A phenylalanine projects from a β-strand of the target, an archaeal Roadblock/LAMTOR2 domain-containing protein, into a site formed by strands, loops and a helix rich in small residues. The starting design, a minibinder of 67 residues, lays its second and third helices across this site. All structures and binding effects described here come from computation, and none is an experimental measurement.

Target sequence: MEGPKQELPDILFLVLHEGGTLIYAYPPIGKQGHSLASLVSAISALGEQLLGKTEEVSHTSVGKYTVSFLQQGEVIYSLFISKKCEGDFRGLLLTLSDLVRSDFPAQISDGILEMEGGTEDLTRNIEGTIKTYRRLLK

Starting binder sequence: SIKERLRELMKRIDDYLEGPPPTLEEVEEMASELKRLVRADPGLSIEEVMRAAAGIALLMIEVDLNN

Predicted structure:
């Protein structure tokens, strides 16, 4: 008997380096190690294809999600929103990316992010922004 | 052709998203395939590559949540 199957979240925000590093995730995801290798390969391929479309939000539909991406420098901001929660996903992605850049401007600008200490303040701000987004969907 | 292989990969991803999740090894295989396809044909549709990459990321996260 398996335990309860955990489902993908309705809203998932990822901050990625084009070289394939997961910099930040909300909600927190993953065990380290093996699970990141496949993400690294997929993100590297995405980074290669986003060249020439920097600074613009691109989006696609996959499964039950609308997925949007914004590349700024060597960093890719991505937002996965279940279609049942779809609204102004572009605005949400831009707001969330601004929160990250405000808290870590030098690290993000260099394309190498070291979030020394915790990310609890960033996570609290992201969580609040997502809750506001959900409230406005009604 | 490279485009056909991408379309096959996208269908495989969609099938996994609708059914039982893949193993970690299977997700790694799909990610490696996407990387090979993009490098073999830089003229692939960015929308299709983006969809494949997003799908693989969702599958990886699903595998992590169920471990």
């Amino acid at each position: 008997m398996e335990g309860p199957k955990q489902e993908l979240p309705d809203i998932l925000f990822l901050v990625l380096h084009e070289g394939g590093t997961l910099i930040y995730a909300y909600p927190p995801i993953g065990k380290q190690g093996h699970s990141l290798a496949s993400l690294v390969s997929a993100i590297s391929a995405l980074g290669e294809q986003l060249l020439g479309k920097t600074e613009e939000v691109s989006h696609t539909s996959v499964g039950k999600y609308t997925v949007s991406f914004l590349q700024q420098g060597e960093v890719i901001y991505s937002l996965f929103i279940s279609k049942k929660c779809e609204g102004d996903f572009r605005g949400l992605l831009l707001t969330l990316s601004d929160l990250v850049r405000s808290d870590f401007p030098a690290q993000i600008s260099d394309g190498i992010l070291e979030m020394e200490g915790g990310t609890e303040d960033l996570t609290r701000n992201i969580e609040g922004t997502i809750k506001t987004y959900r409230r406005l969907l009604k | 052709s490279i485009k056909e292989r991408l379309r096959e990969l996208m269908k495989r991803i969609d099938d996994y998203l609708e059914g039982p999740p893949p193993t970690l090894e299977e997700v790694e295989e799909m990610a490696s395939e996407l990387k090979r396809l993009v490098r073999a044909d830089p003229g692939l549709s960015i929308e299709e590559v983006m969809r494949a990459a997003a799908g693989i990321a969702l599958l990886m996260i699903e595998v992590d949540l169920n471990n």

Each trial makes replacements in the binder and is compared with the parent sequence, the best design at that point.

## Trial 1: R39Y+I46L+A53M

Binder R39 forms a salt bridge with target E48, while I46 contacts target Q49, L50 and K53, and A53 rests on target A42. Predicted affinity is essentially unchanged, and the parent sequence is kept. The binder shifts, bringing M53 against target L39, V40, I43, L50 and F69, and Y39 against target L46. New hydrophobic contacts may offset the lost salt bridge.

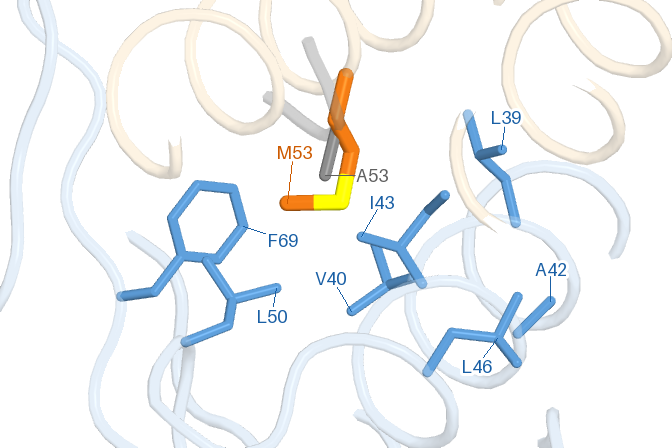
A53M is shown with target L39, I43 and F69, with the old side chain gray, the new one orange and target residues blue. Throughout, dashed lines are the polar contacts of just the one model drawn; the discussion ignores those that don't recur across predictions.

## Trial 2: I56F+L58E+M60I

In helix 3, I56 meets target A42, L58 lies against target Y65 and F80, and M60 touches target S38. Predicted affinity decreases sharply. The variant cannot be placed reliably on the target. A carboxylate facing aromatic rings is a plausible cause, although the other replacements may contribute.

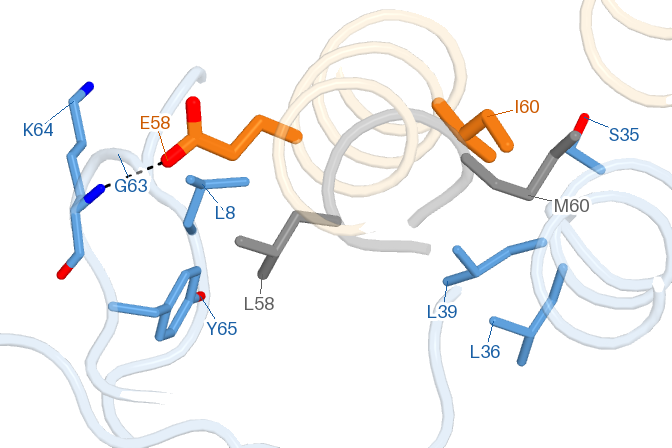
L58E and M60I are shown with target S35, L39 and Y65.

## Trial 3: L24E+A31G

In helix 2, L24 contacts target H34 and A31 contacts target S38. The variant is expected to bind about as well as the parent sequence and is not adopted. Both new residues only graze their partners, suggesting that these contacts contribute little.

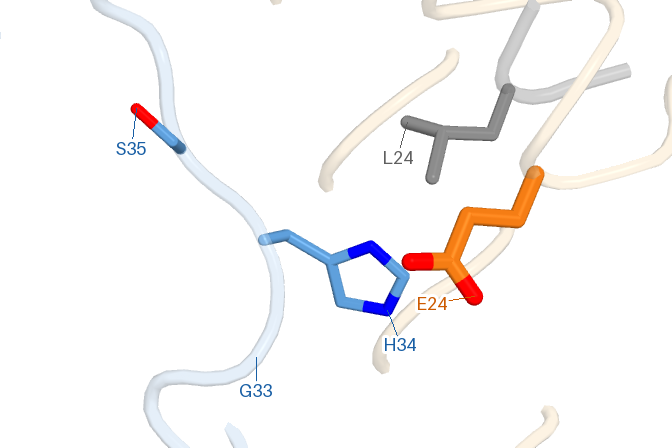
L24E is shown beside target G33, H34 and S35.

## Trial 4: A57L+I61D

Binder A57 faces target F80, and I61 lies against target L8 and L12. The variant is expected to be a much weaker binder. No dependable bound arrangement emerges. Burying aspartate among leucines is probably costly, but its effect cannot be separated from that of A57L.

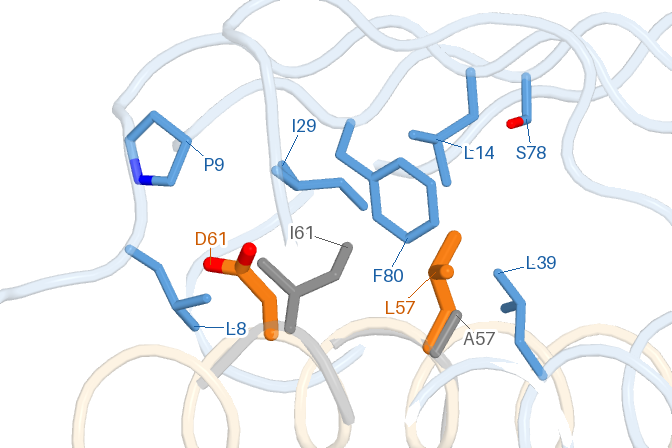
I61D and A57L are laid onto the earlier design's pose, near target L8, I29 and F80.

## Trial 5: L24F+I56L

Binder L24 and I56 touch target H34 and A42, respectively. Predicted affinity holds steady, so the parent sequence stands. F24 additionally reaches target S35, L56 keeps the alanine contact, and I61 loses target L12. Both replaced positions appear to accept other hydrophobic shapes.

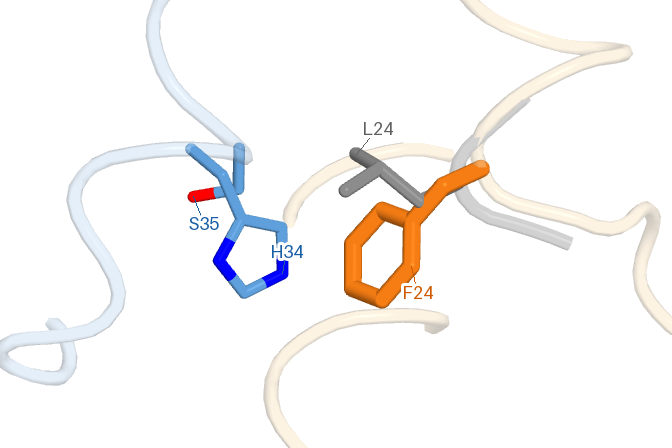
L24F is shown with target H34 and S35.

## Trial 6: M50L+G55A

Binder M50 spans target L46 in the helix and S58, H59, T60 and F69 in the strands, while G55 lies at the edge of contact with target V62. Predicted affinity decreases. A55 now rests against that valine, but the new leucine retains only target F69. A branched side chain probably lacks the reach of methionine.

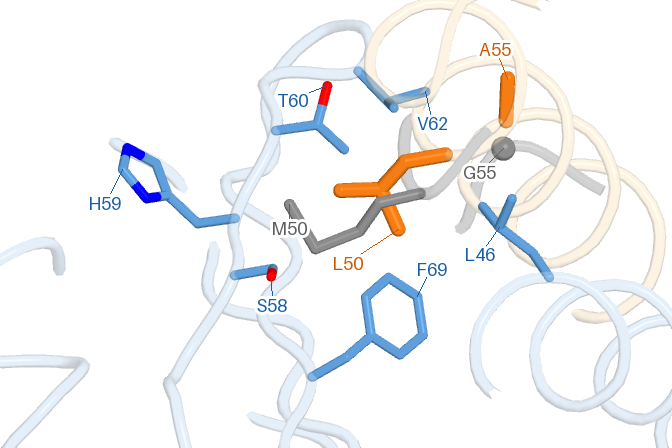
M50L and G55A are shown with target L46, T60, V62 and F69.

## Trial 7: M50I+M60N+N67E

Binder M50 bridges the target's helix and strands, M60 contacts target S38, and the backbone of N67 hydrogen-bonds to target K31. A weaker binder is expected. I50 keeps only target L46, and E67 merely brushes target K31, although N60 gains a hydrogen bond to the backbone of target S35. Reduced reach at position 50 again offers a likely explanation, without being isolated.

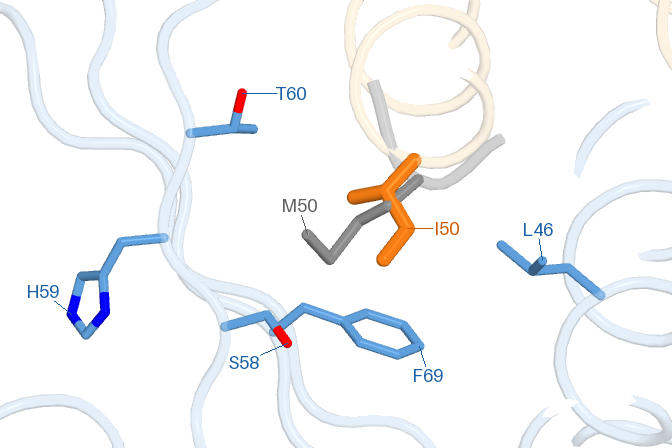
M50I is shown with target L46, S58, H59, T60 and F69.

## Trial 8: L24I+A54V

Binder L24 touches target H34, and A54 sits against target V67 and F69. A large decrease in predicted affinity follows. V54 adds target V62 and F80, but the binder shifts, I24 has no stable partner, and contacts along the target helix are lost. Valine may be too bulky here, levering the binder out of position.

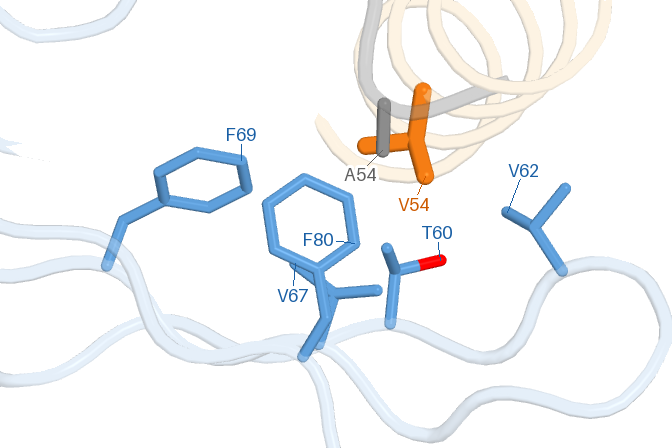
A54V is shown among target V62, V67, F69 and F80.

## Trial 9: D14E+K35L+D64I

Binder K35 contacts target S41, whereas D14 only skims target V62 and D64 skims target G30, K31 and S35. Predicted affinity increases, and this variant becomes the parent sequence. L35 settles on target A45 and I64 on target I29 and L36, while E14 makes no persistent contact. Exchanging charged for aliphatic side chains beside nonpolar surface probably helps, though the individual contributions are unresolved.

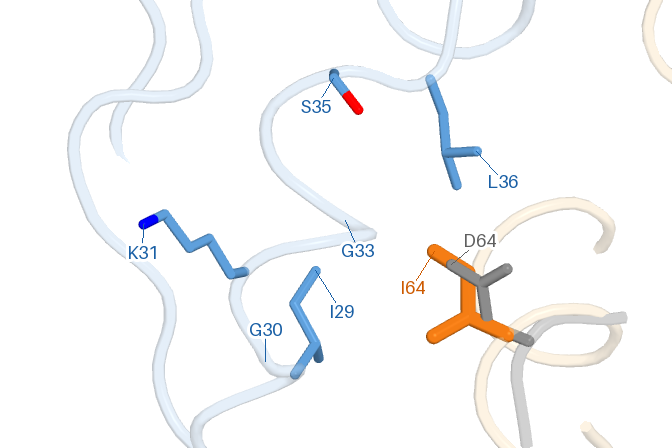
D64I is shown with target I29, K31, S35 and L36.

## Trial 10: A31I+A57F

Binder A31 rests on target S38, and A57 on target F80. The variant is expected to be a weaker binder than the new parent sequence. F57 enters a hydrophobic pocket that includes target L16, I43, F69 and F80, and I31 adds target L39, yet binder L34 and L35 lose target A45. Either enlarged residue may disturb the seating of helix 2.

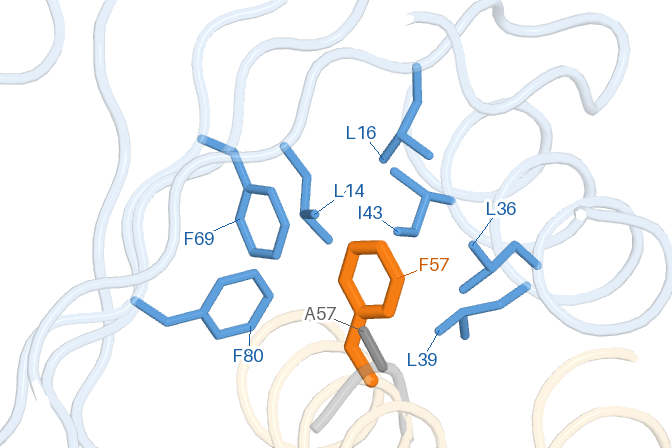
A57F is shown among target L16, L39, I43, F69 and F80.

## Trial 11: L35P+I46L+I64V

Binder L35 contacts target A45, I46 contacts target K53, and I64 contacts target I29 and L36. Predicted affinity is similar, and the replacements are not retained. Binder L46 adds target Q49 and L50, V64 keeps target I29, and P35 meets target S41 and A45. Added packing may balance the loss of the R39 salt bridge and proline's usual cost in a helix.

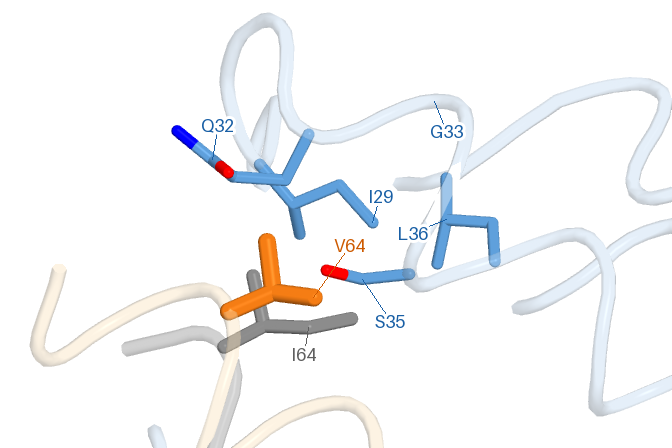
I64V is shown with target I29, S35 and L36.

## Trial 12: I2T+L24S+I64E

Binder I2 has no regular partner, L24 lightly touches target L36 and S38, and I64 lies against target I29 and L36. Here predicted affinity decreases. Neither T2 nor S24 engages the target, and E64 trades its hydrophobic partners for target Q32. This is consistent with a preference for nonpolar residues at position 64.

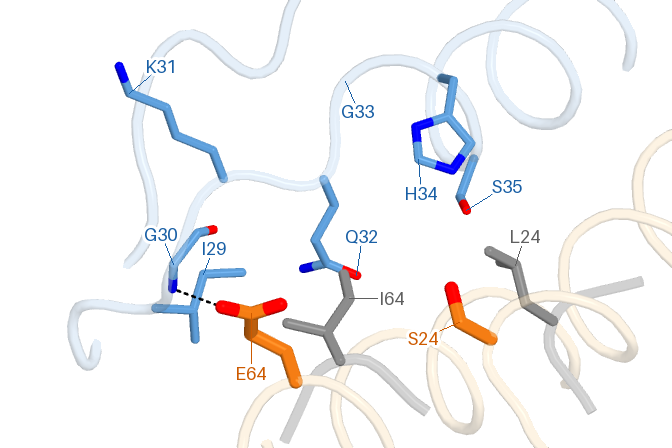
I64E and L24S are shown with target I29, Q32 and H34.

## Trial 13: I46L+A57M

Binder I46 touches target K53, and A57 touches target F80. The variant is expected to be a stronger binder and is carried forward as the parent sequence. M57 extends to target L16, I43, F69 and F80, while binder L46 adds target Q49 and L50. Flexible methionine may fill the pocket more easily than a rigid ring. Since I46L appears earlier in neutral combinations, A57M is the likelier contributor, although neither is tested alone.

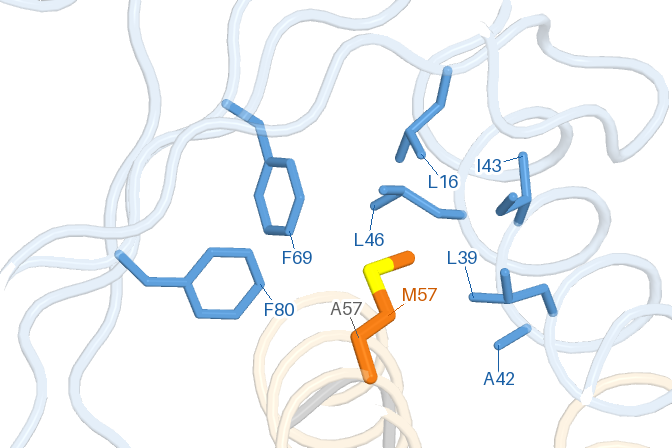
A57M is shown among target L16, I43, F69 and F80.

## Trial 14: L24E+V27A+I56V

Binder L24 now contacts target S35, V27 grazes target S38, and I56 meets target A42. No appreciable change in affinity is predicted, and the parent sequence remains. V56 preserves the alanine contact, E24 brushes target H34, and A27 has no steady partner. Positions 24 and 27 appear peripheral.

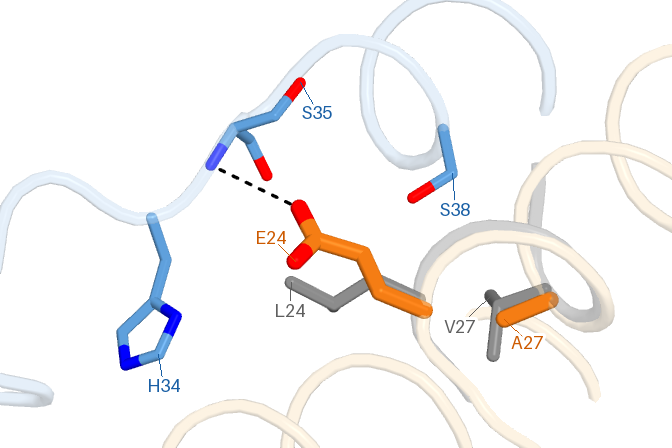
L24E and V27A are shown with target H34, S35 and S38.

## Trial 15: E48D+E62A

Binder E48 makes no lasting contact, whereas E62 touches target L8 and forms a salt bridge with target K5. Predicted affinity stays level, leaving the parent sequence in place. D48 remains unengaged, and A62 keeps only target L8. The salt bridge seems dispensable, perhaps because water competes for both charges.

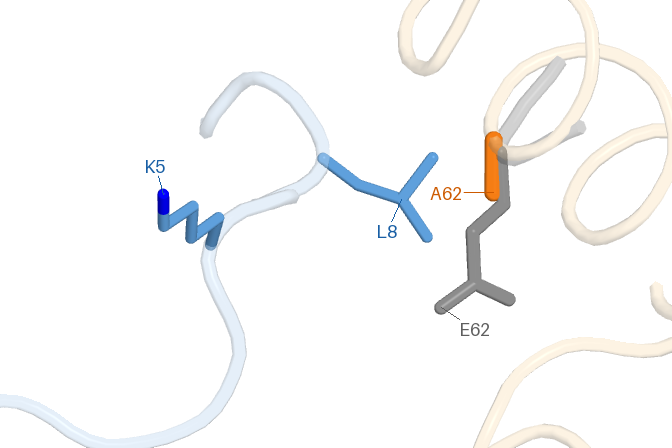
E62A is shown with target K5 and L8.

## Trial 16: E62A+L65Q

Binder E62 pairs with target K5, and both E62 and L65 contact target L8. Comparable binding is expected, and the variant is set aside. A62 retains target L8, Q65 only skirts target Q6 to P9, and I61 loses target L12. Contacts with this terminal loop of the target appear to matter little.

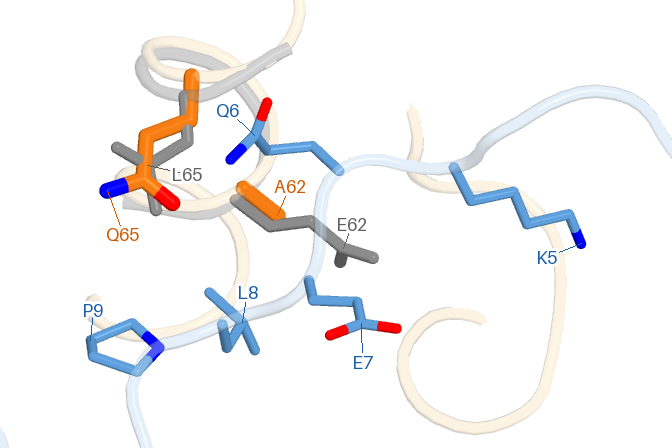
L65Q and E62A are shown along target K5 to P9.

## Trial 17: V27A+A31G+S45P

Binder V27 makes marginal contact with target S38, A31 lies on target S38, S41 and A42, and loop residue S45 has no consistent partner. Predicted affinity is about the same, and the parent sequence is retained. A27 and G31 touch the target helix only faintly, P45 stays unengaged, and M60 loses target L39. The methyl group at position 31 is apparently not essential.

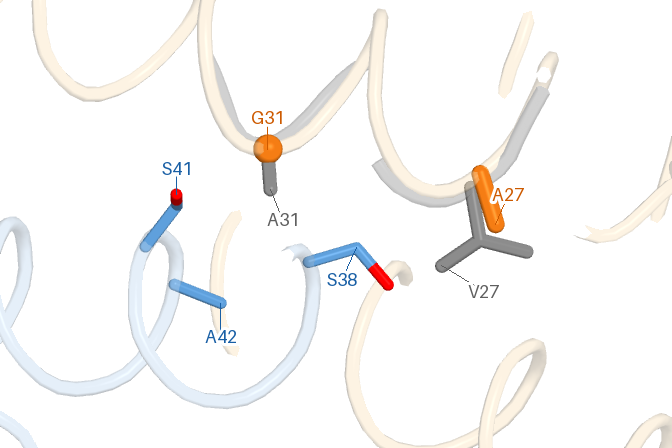
A31G and V27A are shown with target S38, S41 and A42.

## Trial 18: A54L+I64H+L65S

Binder A54 contacts target V67 and F69, I64 contacts target I29, and L65 contacts target L8. A far weaker binder is expected. The binder moves, with L54 on target F69 and F80, H64 on target H34, and S65 scarcely reaching target Q6. Helix 2 loses its contacts with target A45 and its salt bridge to target E48. As in trial 8, crowding at position 54 is plausible, and losing I64 may add to the cost.

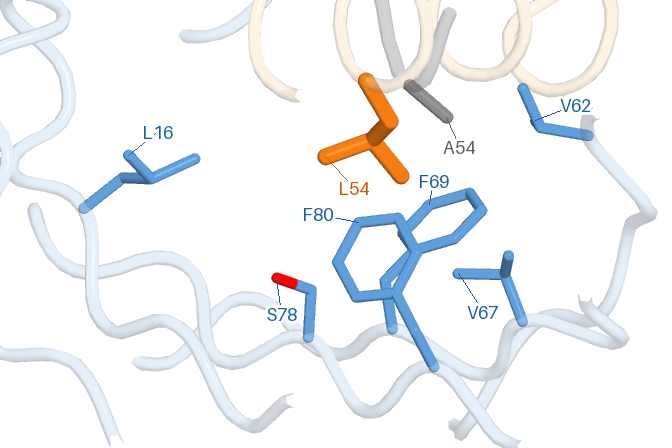
A54L is shown among target V67, F69 and F80.

## The resulting design

The best design is that of trial 13, carrying D14E+K35L+I46L+A57M+D64I. It is expected to be a much stronger binder than the starting design, and its interface is modelled with confidence.

Final binder sequence: SIKERLRELMKRIEDYLEGPPPTLEEVEEMASELLRLVRADPGLSLEEVMRAAAGIMLLMIEVILNN

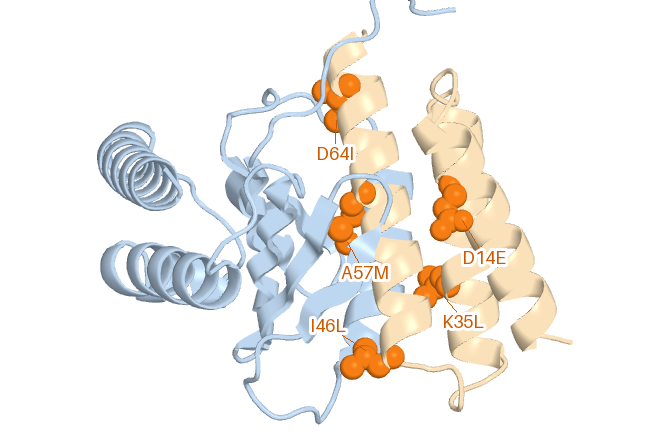
The final complex is shown with the target pale blue, the binder pale orange and side chains that differ from the start as orange spheres.

## What the target favors

The predictions favor a hydrophobic face on binder helix 3 with closely matched side-chain sizes, although every preference is inferred from combined replacements. Methionine suits position 50, where it links the target's helix and strands, and position 57, where it fills the pocket beside target F69 and F80. Position 54 is best left as alanine. Binder L58 and I61 are best kept nonpolar, with isoleucine or valine at 64 against target I29. On helix 2, L34, L35 and V38 cover target A45. Binder positions 24, 27, 62 and 65 appear more permissive.

The predictions disfavor acidic residues at binder positions 58, 61 and 64, branched residues at 50, larger residues at 54, and combined bulk at 31 and 57. Extra local packing tends not to raise predicted affinity when it draws helix 2 away from target A45.